Antibody edits against a LytTR family DNA-binding domain-containing protein

A valine on one of the target's strands stands out at this site, ringed in the starting model by aromatic side chains of the antibody. The target is a LytTR family transcriptional regulator DNA-binding domain-containing protein from Eubacteriales, and the binder is an antibody Fv. All structures and outcomes here are computed predictions, and none comes from an experiment.

Target sequence: MKEMGDANKITGYGEHRELYRISTDEILYFEAVGEKVFAYTEQEIYEIKNRLYQIEEKVNSYDFTRASKSMLVNTDRISSIASISGSRGKIMMDNGEAVIASRMYYKPLLSSMKWKKIS

Starting design: VH: QVQLVQSGPEVKKPGASVKVSCKASGYTNTFIFNSWVRQAPGQGLEWLGWIFSGFDVTNYAQKFQGRVTMTTDTSTSTASMELRSLRSDDTAVYYCARKDHDSDGGIPTRNMKILDPWGQGTLVTVSS VL: DIQMTQSPVSLSASVGDRVTITCRASQSSDDPVNWYQQKPGRAPKLLIYYLDNLHTGGPSRFSGRGSETEFSLTISSLQPEDFATYYCQQNEDFRATFGQGTKLEIK

Structure prediction before any mutation:
């Protein structure tokens, strides 16, 4: 049955409007850019035809959390987090890139990761 | 390190249009904000908008909405902005700027809201 | 958009002086304030990012401070090469808004 696969996949569009089904495991983060939202994998970037809050509701059970008002990060893909000035954080992703967590979202993001650090 | 090289100066009459280009050297990332800022003689910095390359998402300052068009050509690493219906008070140096990969120790970083580096600027003069 | 009001508009000071330039935002933002230096005939240059981080290679005499809507740039001991115009900038959603600038003249 397709239902279980659909539960952990999201539909996205390539640069030439190609349709893809993308596993949430492969997504590092989502970023809102103006009125559009993009999903980033190690290989490609896809446009998602949803608003960021709708995506957040759909992927909350797959360990995505806000890093800012414009970004959702996959906490399973984080390699490290360090505090920076102004109550912000620098999140290192396991692909070698970084994301800045903003002041309003940094502490909630840290709280969402507590269970994983213990295990 | 990334360098931004802009097209040469332009002299235009009121009512005309101008297109300023900005080419990145040593740049391979196609998904980055390309911002445009201008400075009239003796005046401060004024932001015109940005374009997110690759998917051509734009965000223009309200003052320029309807008069400005920004585009990118990812195959040549070039961003362009066109300002239409020029007036004498559009006389300014026009800068492109973006977030460089190396601005935070050489690590590509998302959600870092800075403008670095800047192009050398392009003087656009609007006179009758 | 968030408006940035910068003061003073111009300032004369002597080599060795401690100088402070201030910037006020019309409302608070989750995005940090940056500072740029611009010398005559040149493009602006990033000086301080995210309130108080000195850009790589910048002189240590420059420092930044700030909170919700109040921000400042301080030069601890003014040098002749610090003659320039300084701009604060907020960047909510990459929509850049600059202060009107502070022209610093050395006397």
């Amino acid at each position: 049955m397709k239902e279980m696969g659909d539960a952990n996949k999201i539909t996205g569009y390539g640069e030439h409007r190609e349709l893809y089904r993308i596993s949430t495991d492969e997504i590092l983060y989502f970023e809102a850019v103006g009125e559009k939202v993009f999903a980033y994998t190690e290989q490609e970037i896809y446009e998602i035809k949803n608003r960021l809050y709708q995506i957040e509701e759909k992927v909350n059970s797959y360990d995505f959390t806000r890093a800012s008002k414009s970004m959702l990060v996959n906490t399973d893909r984080i390699s490290s987090i360090a505090s920076i000035s102004g109550s912000r954080g620098k999140i290192m992703m396991d692909n070698g890139e970084a994301v800045i967590a903003s002041r309003m979202y940094y502490k909630p993001l840290l709280s969402s990761m507590k269970w994983k650090k213990i295990s | 390190q990334v360098q931004l090289v802009q097209s040469g100066p332009e002299v235009k009459k009121p009512g005309a249009s101008v297109k300023v280009s900005c080419k990145a050297s040593g740049y391979t990332n196609t998904f980055i904000f390309n911002s445009w800022v201008r400075q009239a003689p003796g005046q401060g910095l004024e932001w015109l908008g940005w374009i997110f390359s690759g998917f051509d998402v734009t965000n223009y300052a309200q003052k320029f909405q309807g008069r400005v068009t920004m585009t990118t050509d990812t195959s040549t690493s070039t961003a362009s902005m066109e300002l239409r219906s020029l007036r004498s008070d559009d006389t300014a140096v026009y800068y492109c700027a973006r977030k460089d990969h190396d601005s935070d120790g050489g690590i590509p970083t998302r959600n870092m809201k800075i403008l670095d580096p800047w192009g050398q600027g392009t003087l656009v003069t609007v006179s009758s | 958009d968030i408006q940035m009001t910068q003061s003073p508009v111009s300032l004369s000071a002597s080599v060795g002086d401690r100088v402070t330039i201030t910037c006020r935002a019309s409302q608070s933002s989750d995005d940090p304030v940056n500072w740029y230096q611009q010398k005559p005939g040149r493009a602006p240059k990033l000086l301080i990012y995210y309130l108080d981080n000195l850009h790589t290679g910048g002189p240590s005499r420059f420092s930044g401070r700030g909170s919700e809507t109040e921000f400042s740039l301080t030069i601890s001991s003014l040098q002749p090469e610090d003659f320039a115009t300084y701009y604060c900038q907020q960047n909510e959603d990459f929509r850049a808004t600059f202060g009107q600038g502070t022209k610093l003249e050395i006397k």

Numbering runs sequentially along each chain and follows no antibody scheme. Each candidate is built from and compared with the reference, the best design so far.

The first candidate carries light-chain N53F in CDR-L2, where the asparagine hydrogen-bonds to target S85. It is predicted to bind better and becomes the reference. The phenylalanine rests against target I84, which suggests that covering this hydrophobic side chain is worth more than the polar contact it replaces.

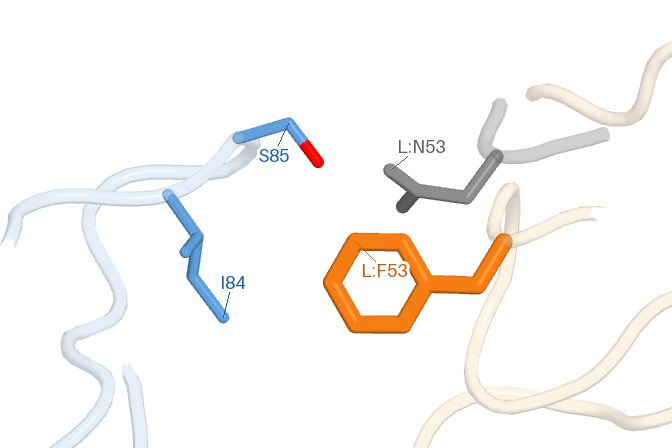
Light-chain N53F, with the old side chain in gray, the new one in orange, and target I84 and S85 in blue. Dashes in these pictures mark polar contacts in a single prediction; the text follows the consensus of the predictions, so the two can differ.

Heavy-chain F55P replaces a CDR-H2 ring that lies across target G14, E15, F38, I45, Y46 and E47. The edit is expected to hurt and is dropped. Proline reaches only target F38 and is probably too compact to cover this broad patch.

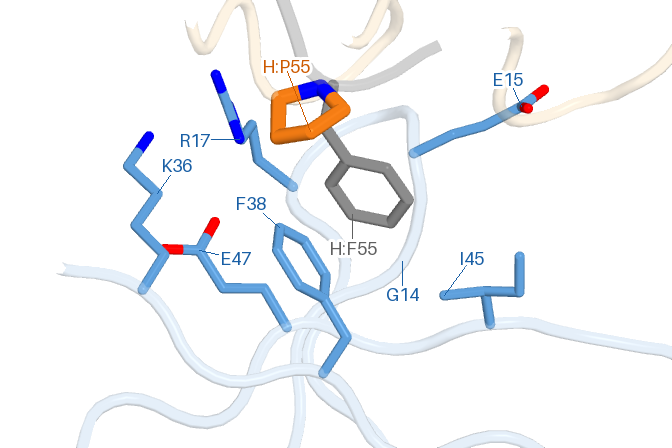
Heavy-chain F55P beside target residues including G14, E15, F38, I45 and E47.

The next candidate pairs heavy-chain N111Q in CDR-H3 with light-chain Y50Q in CDR-L2. The asparagine contacts target M71 and I100 and hydrogen-bonds to the I100 backbone. The tyrosine also meets target I100, while its backbone bonds to target R88. Predicted binding is about the same, so the reference stays. Heavy-chain Q111 only grazes target M71, V99 and I100, and light-chain Q50 keeps just the backbone bond. The thinner contacts do not explain the unchanged outcome.

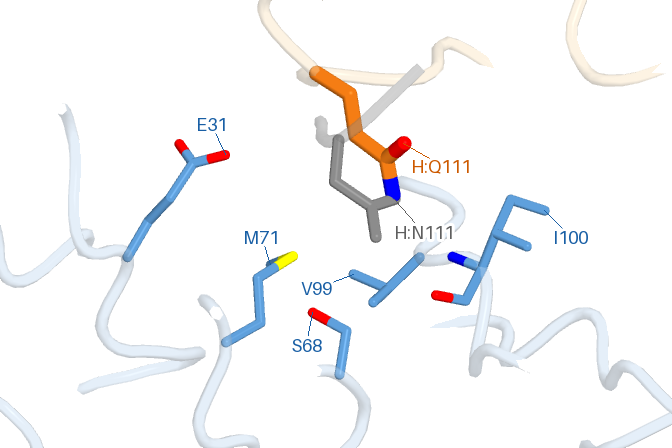
Heavy-chain N111Q near target E31, S68, M71, V99 and I100.

Heavy-chain P108G in CDR-H3 comes with light-chain F94W in CDR-L3. The proline shares a backbone hydrogen bond with target A98, and the phenylalanine brushes target E31. Together the edits are expected to help, and both enter the reference. The tryptophan hydrogen-bonds to target E31 and leans on V33. The glycine has no lasting contact, though the heavy-chain R110 backbone gains a bond to target E97. An indole offers both a donor and a nonpolar face, which plausibly suits a glutamate beside a valine, but a more flexible CDR-H3 may also contribute.

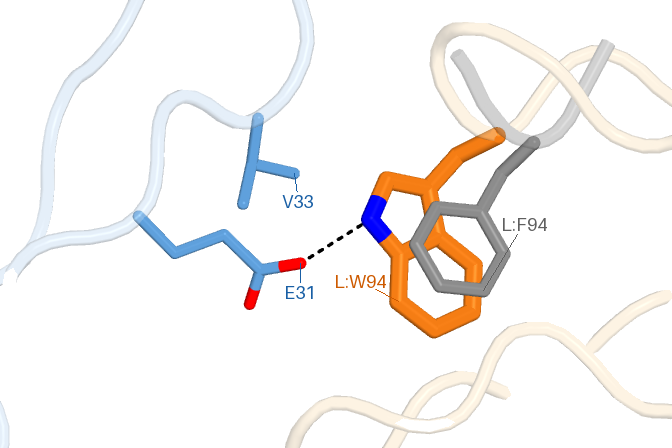
Light-chain F94W with target E31 and V33.

Heavy-chain R110V changes a CDR-H3 arginine that, in the current reference, lies against target Y40 and E97, hydrogen-bonds to the T41 backbone, and holds E97 by a salt bridge and a bond from its own backbone. This candidate is predicted to bind worse and is set aside. Valine retains only the contact with target Y40, likely because it has neither the reach nor the charge for the rest.

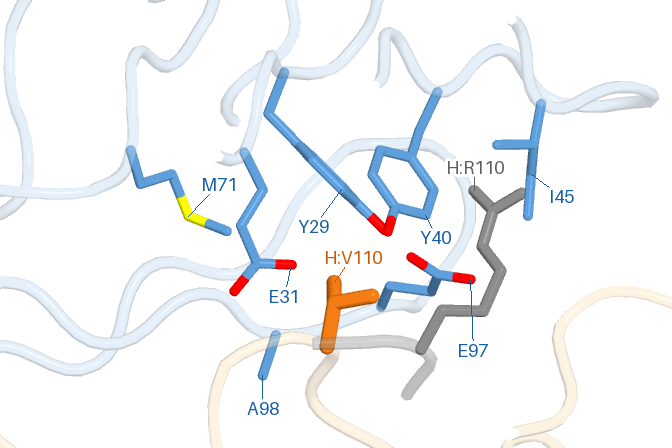
Heavy-chain R110V among target residues including Y29, Y40 and E97.

Light-chain D52N alters a CDR-L2 aspartate that hydrogen-bonds to target S85 and forms a salt bridge with R88. The prediction is for worse binding, so the aspartate stays. Asparagine merely skims target S85. Because the two side chains are so alike in size, the lost charge is the likely cause.

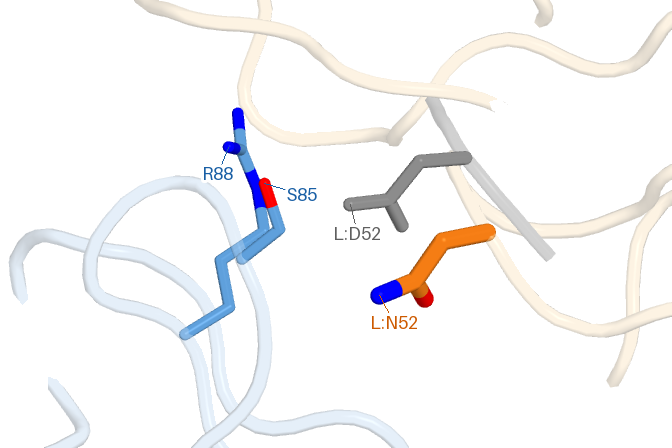
Light-chain D52N next to target S85 and R88.

In the same loop, light-chain L51A shortens a leucine that rests on target R88. The change is expected to hurt and is not kept. Alanine makes only a glancing contact with target S85, and light-chain D30 loses its contacts with target K69 and S102. The leucine may serve to cover the nonpolar stem of the target arginine.

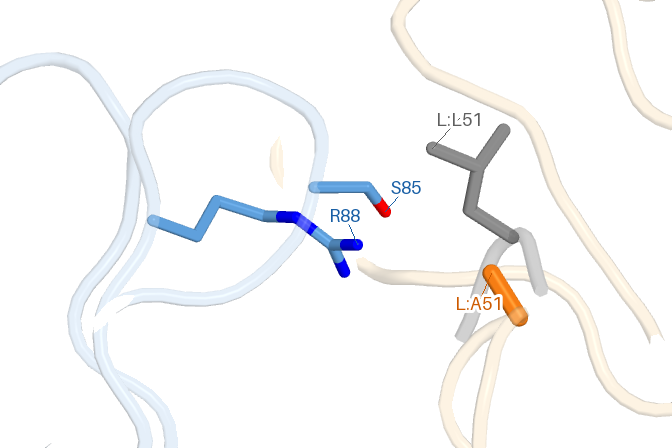
Light-chain L51A with target S85 and R88.

Heavy-chain R110G removes the side chain that engages target Y40, T41 and E97. The candidate is predicted to bind worse, leaving the reference in place. Glycine sits loosely near target Y29, E31 and M71. As with valine, the missing salt bridge and hydrogen bonds offer a reasonable explanation.

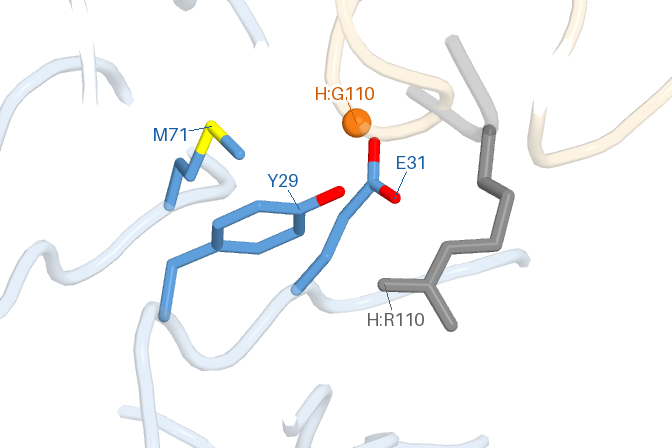
Heavy-chain R110G near target Y29, E31 and M71, with the old binder laid onto the new pose.

Another candidate combines heavy-chain D102S in CDR-H3 with light-chain P32S in CDR-L1. The aspartate has no stable target contact, while the proline sits against target R88. The pair is expected to hurt, and neither edit is retained. Neither serine holds on to the target, and light-chain D30 lets go of target K69 and S102, although light-chain D31 gains a salt bridge with target R103. Losing the proline's packing may be responsible, but the edits are not tested apart.

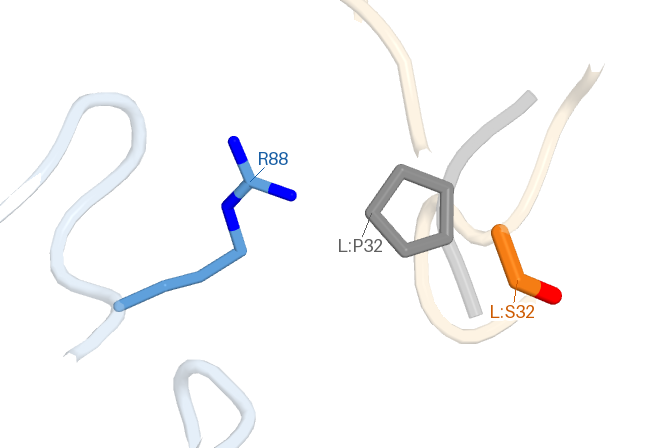
Light-chain P32S beside target R88.

Heavy-chain I32Y in CDR-H1 and D104G in CDR-H3 change residues with no persistent target contact in the reference. Binding is predicted to be worse, and both are discarded. The new residues also lack steady contacts, yet the heavy-chain R110 backbone loses its bond to target E97 and light-chain D30 leaves target K69. A shift in loop shape could explain this, though direct contacts cannot.

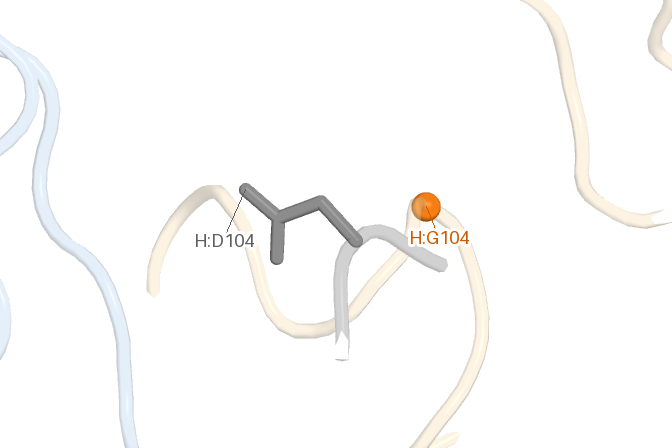
Heavy-chain D104G, with the old binder laid onto the new pose and no target residue close enough to draw.

Heavy-chain F31L in CDR-H1 is tried with heavy-chain R110N. The phenylalanine touches target E15 and I45, and the arginine meets target Y40, T41 and E97. This candidate is predicted to bind worse and is not adopted. Leucine keeps only target I45, while asparagine trades the arginine's contacts for a hydrogen bond to target Y29. The result fits a need for a long, positive side chain here, although the lost ring may share the blame.

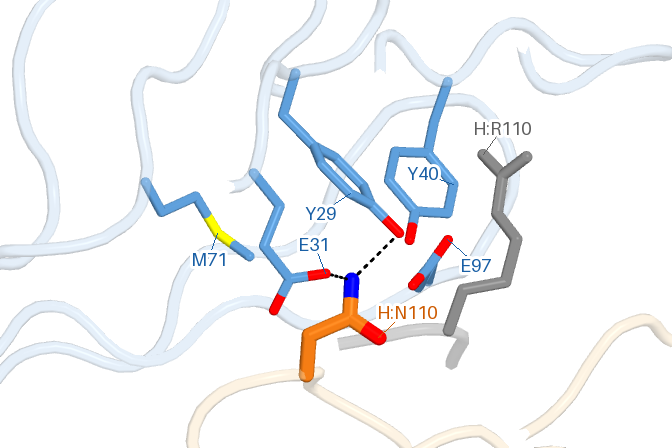
Heavy-chain R110N near target residues including Y29, Y40 and E97, with the old binder laid onto the new pose.

Heavy-chain G106L in CDR-H3 accompanies light-chain D52A. The glycine lightly touches target G96, and the aspartate pairs with target S85 and R88. These edits are expected to hurt, so the reference holds. Neither replacement finds a steady partner. Removing the charge opposite target R88 is again a plausible cause, but the leucine's own effect is unknown.

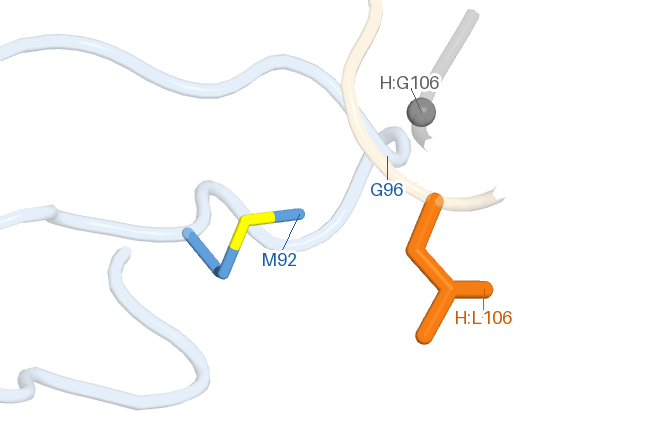
Heavy-chain G106L with target M92 and G96.

Heavy-chain V57Y in CDR-H2 is combined with heavy-chain K99R in CDR-H3. The valine contacts target K36, and the lysine has no regular target partner. The candidate is predicted to bind better and becomes the reference with both edits. The tyrosine spreads over target V33, K36 and F38 and hydrogen-bonds to the backbone of V33 and E35, while heavy-chain M112 gains contact with target A98. The new arginine has no steady contact. A ring with a polar tip thus seems the likelier source of the gain, though no candidate isolates it.

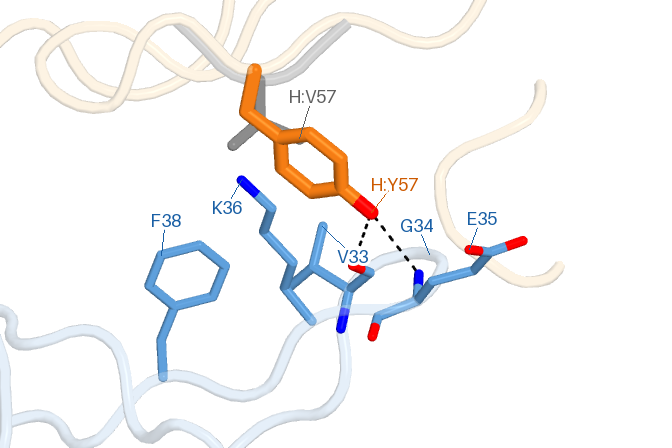
Heavy-chain V57Y against target V33, G34, E35, K36 and F38.

Heavy-chain T109V and R110V change neighbors in CDR-H3. The threonine grazes target E97 and A98, and the arginine still engages target Y40, T41 and E97. Worse binding is predicted, and the edits are dropped. Heavy-chain V109 settles on target A98 and I100, while heavy-chain V110 meets target Y29 and E97 and shares a backbone bond with A98. Nearby loop contacts rearrange too, but the added packing apparently cannot replace the arginine's polar interactions.

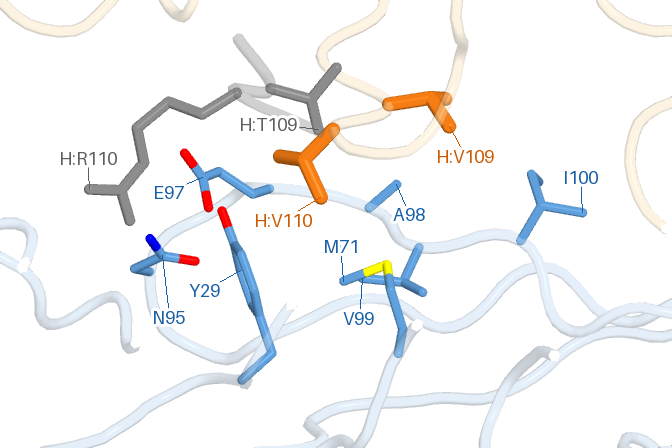
Heavy-chain T109V and R110V among target residues including Y29, E97, A98 and I100.

Heavy-chain D104I and T109V replace the aspartate that lacks a stable contact and the threonine that skims target E97 and A98. The combination is expected to hurt and is not carried forward. Neither new residue keeps a target contact. Heavy-chain R110 loses its bond to target T41, and heavy-chain N111 loses target Y29 and A98, suggesting that these branched, nonpolar residues disturb how the loop sits.

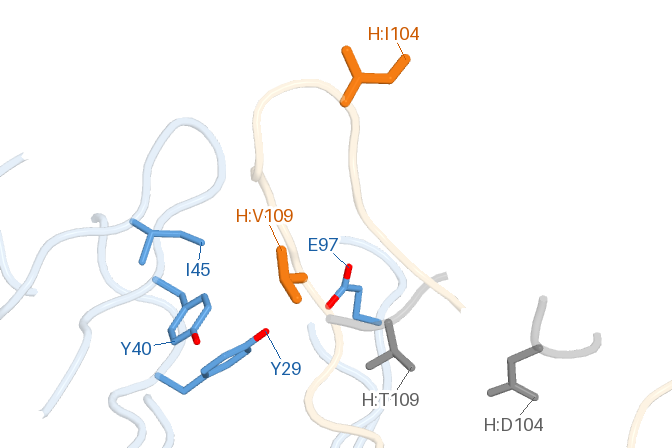
Heavy-chain T109V and D104I with target Y29, Y40, I45 and E97, the old binder laid onto the new pose.

The best design carries heavy-chain V57Y, K99R and P108G with light-chain N53F and F94W. It is predicted to bind far better than the start, and its interface is modelled with confidence.

Final design: VH: QVQLVQSGPEVKKPGASVKVSCKASGYTNTFIFNSWVRQAPGQGLEWLGWIFSGFDYTNYAQKFQGRVTMTTDTSTSTASMELRSLRSDDTAVYYCARRDHDSDGGIGTRNMKILDPWGQGTLVTVSS VL: DIQMTQSPVSLSASVGDRVTITCRASQSSDDPVNWYQQKPGRAPKLLIYYLDFLHTGGPSRFSGRGSETEFSLTISSLQPEDFATYYCQQNEDWRATFGQGTKLEIK

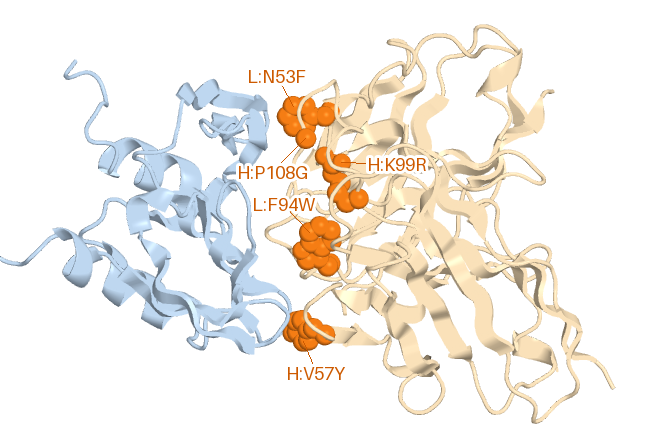
The final complex, with the target in pale blue, the binder in pale orange, and side chains that differ from the start as orange spheres.

The predictions favor aromatic cover over target V33, F38 and I45, supplied by heavy-chain F33, W50, F52, F55 and Y57 and light-chain W94. Rings that also hydrogen-bond appear to suit the polar edge at target E31 and E35, though each arrives alongside another edit. In CDR-H3, the models favor the long, positive heavy-chain R110 against target Y40 and E97, with heavy-chain N111 and M112 covering the adjacent surface. On the light chain, they favor a hydrophobic ring at position 53 for target I84, and an acid at 52 with nonpolar packing from 51, and possibly 32, around target R88. They argue against shrinking heavy-chain F55 or light-chain L51 and against removing the charge of heavy-chain R110 or light-chain D52. Heavy-chain loop positions without direct contacts also call for caution, since edits there can come with weaker predicted binding and lost contacts elsewhere.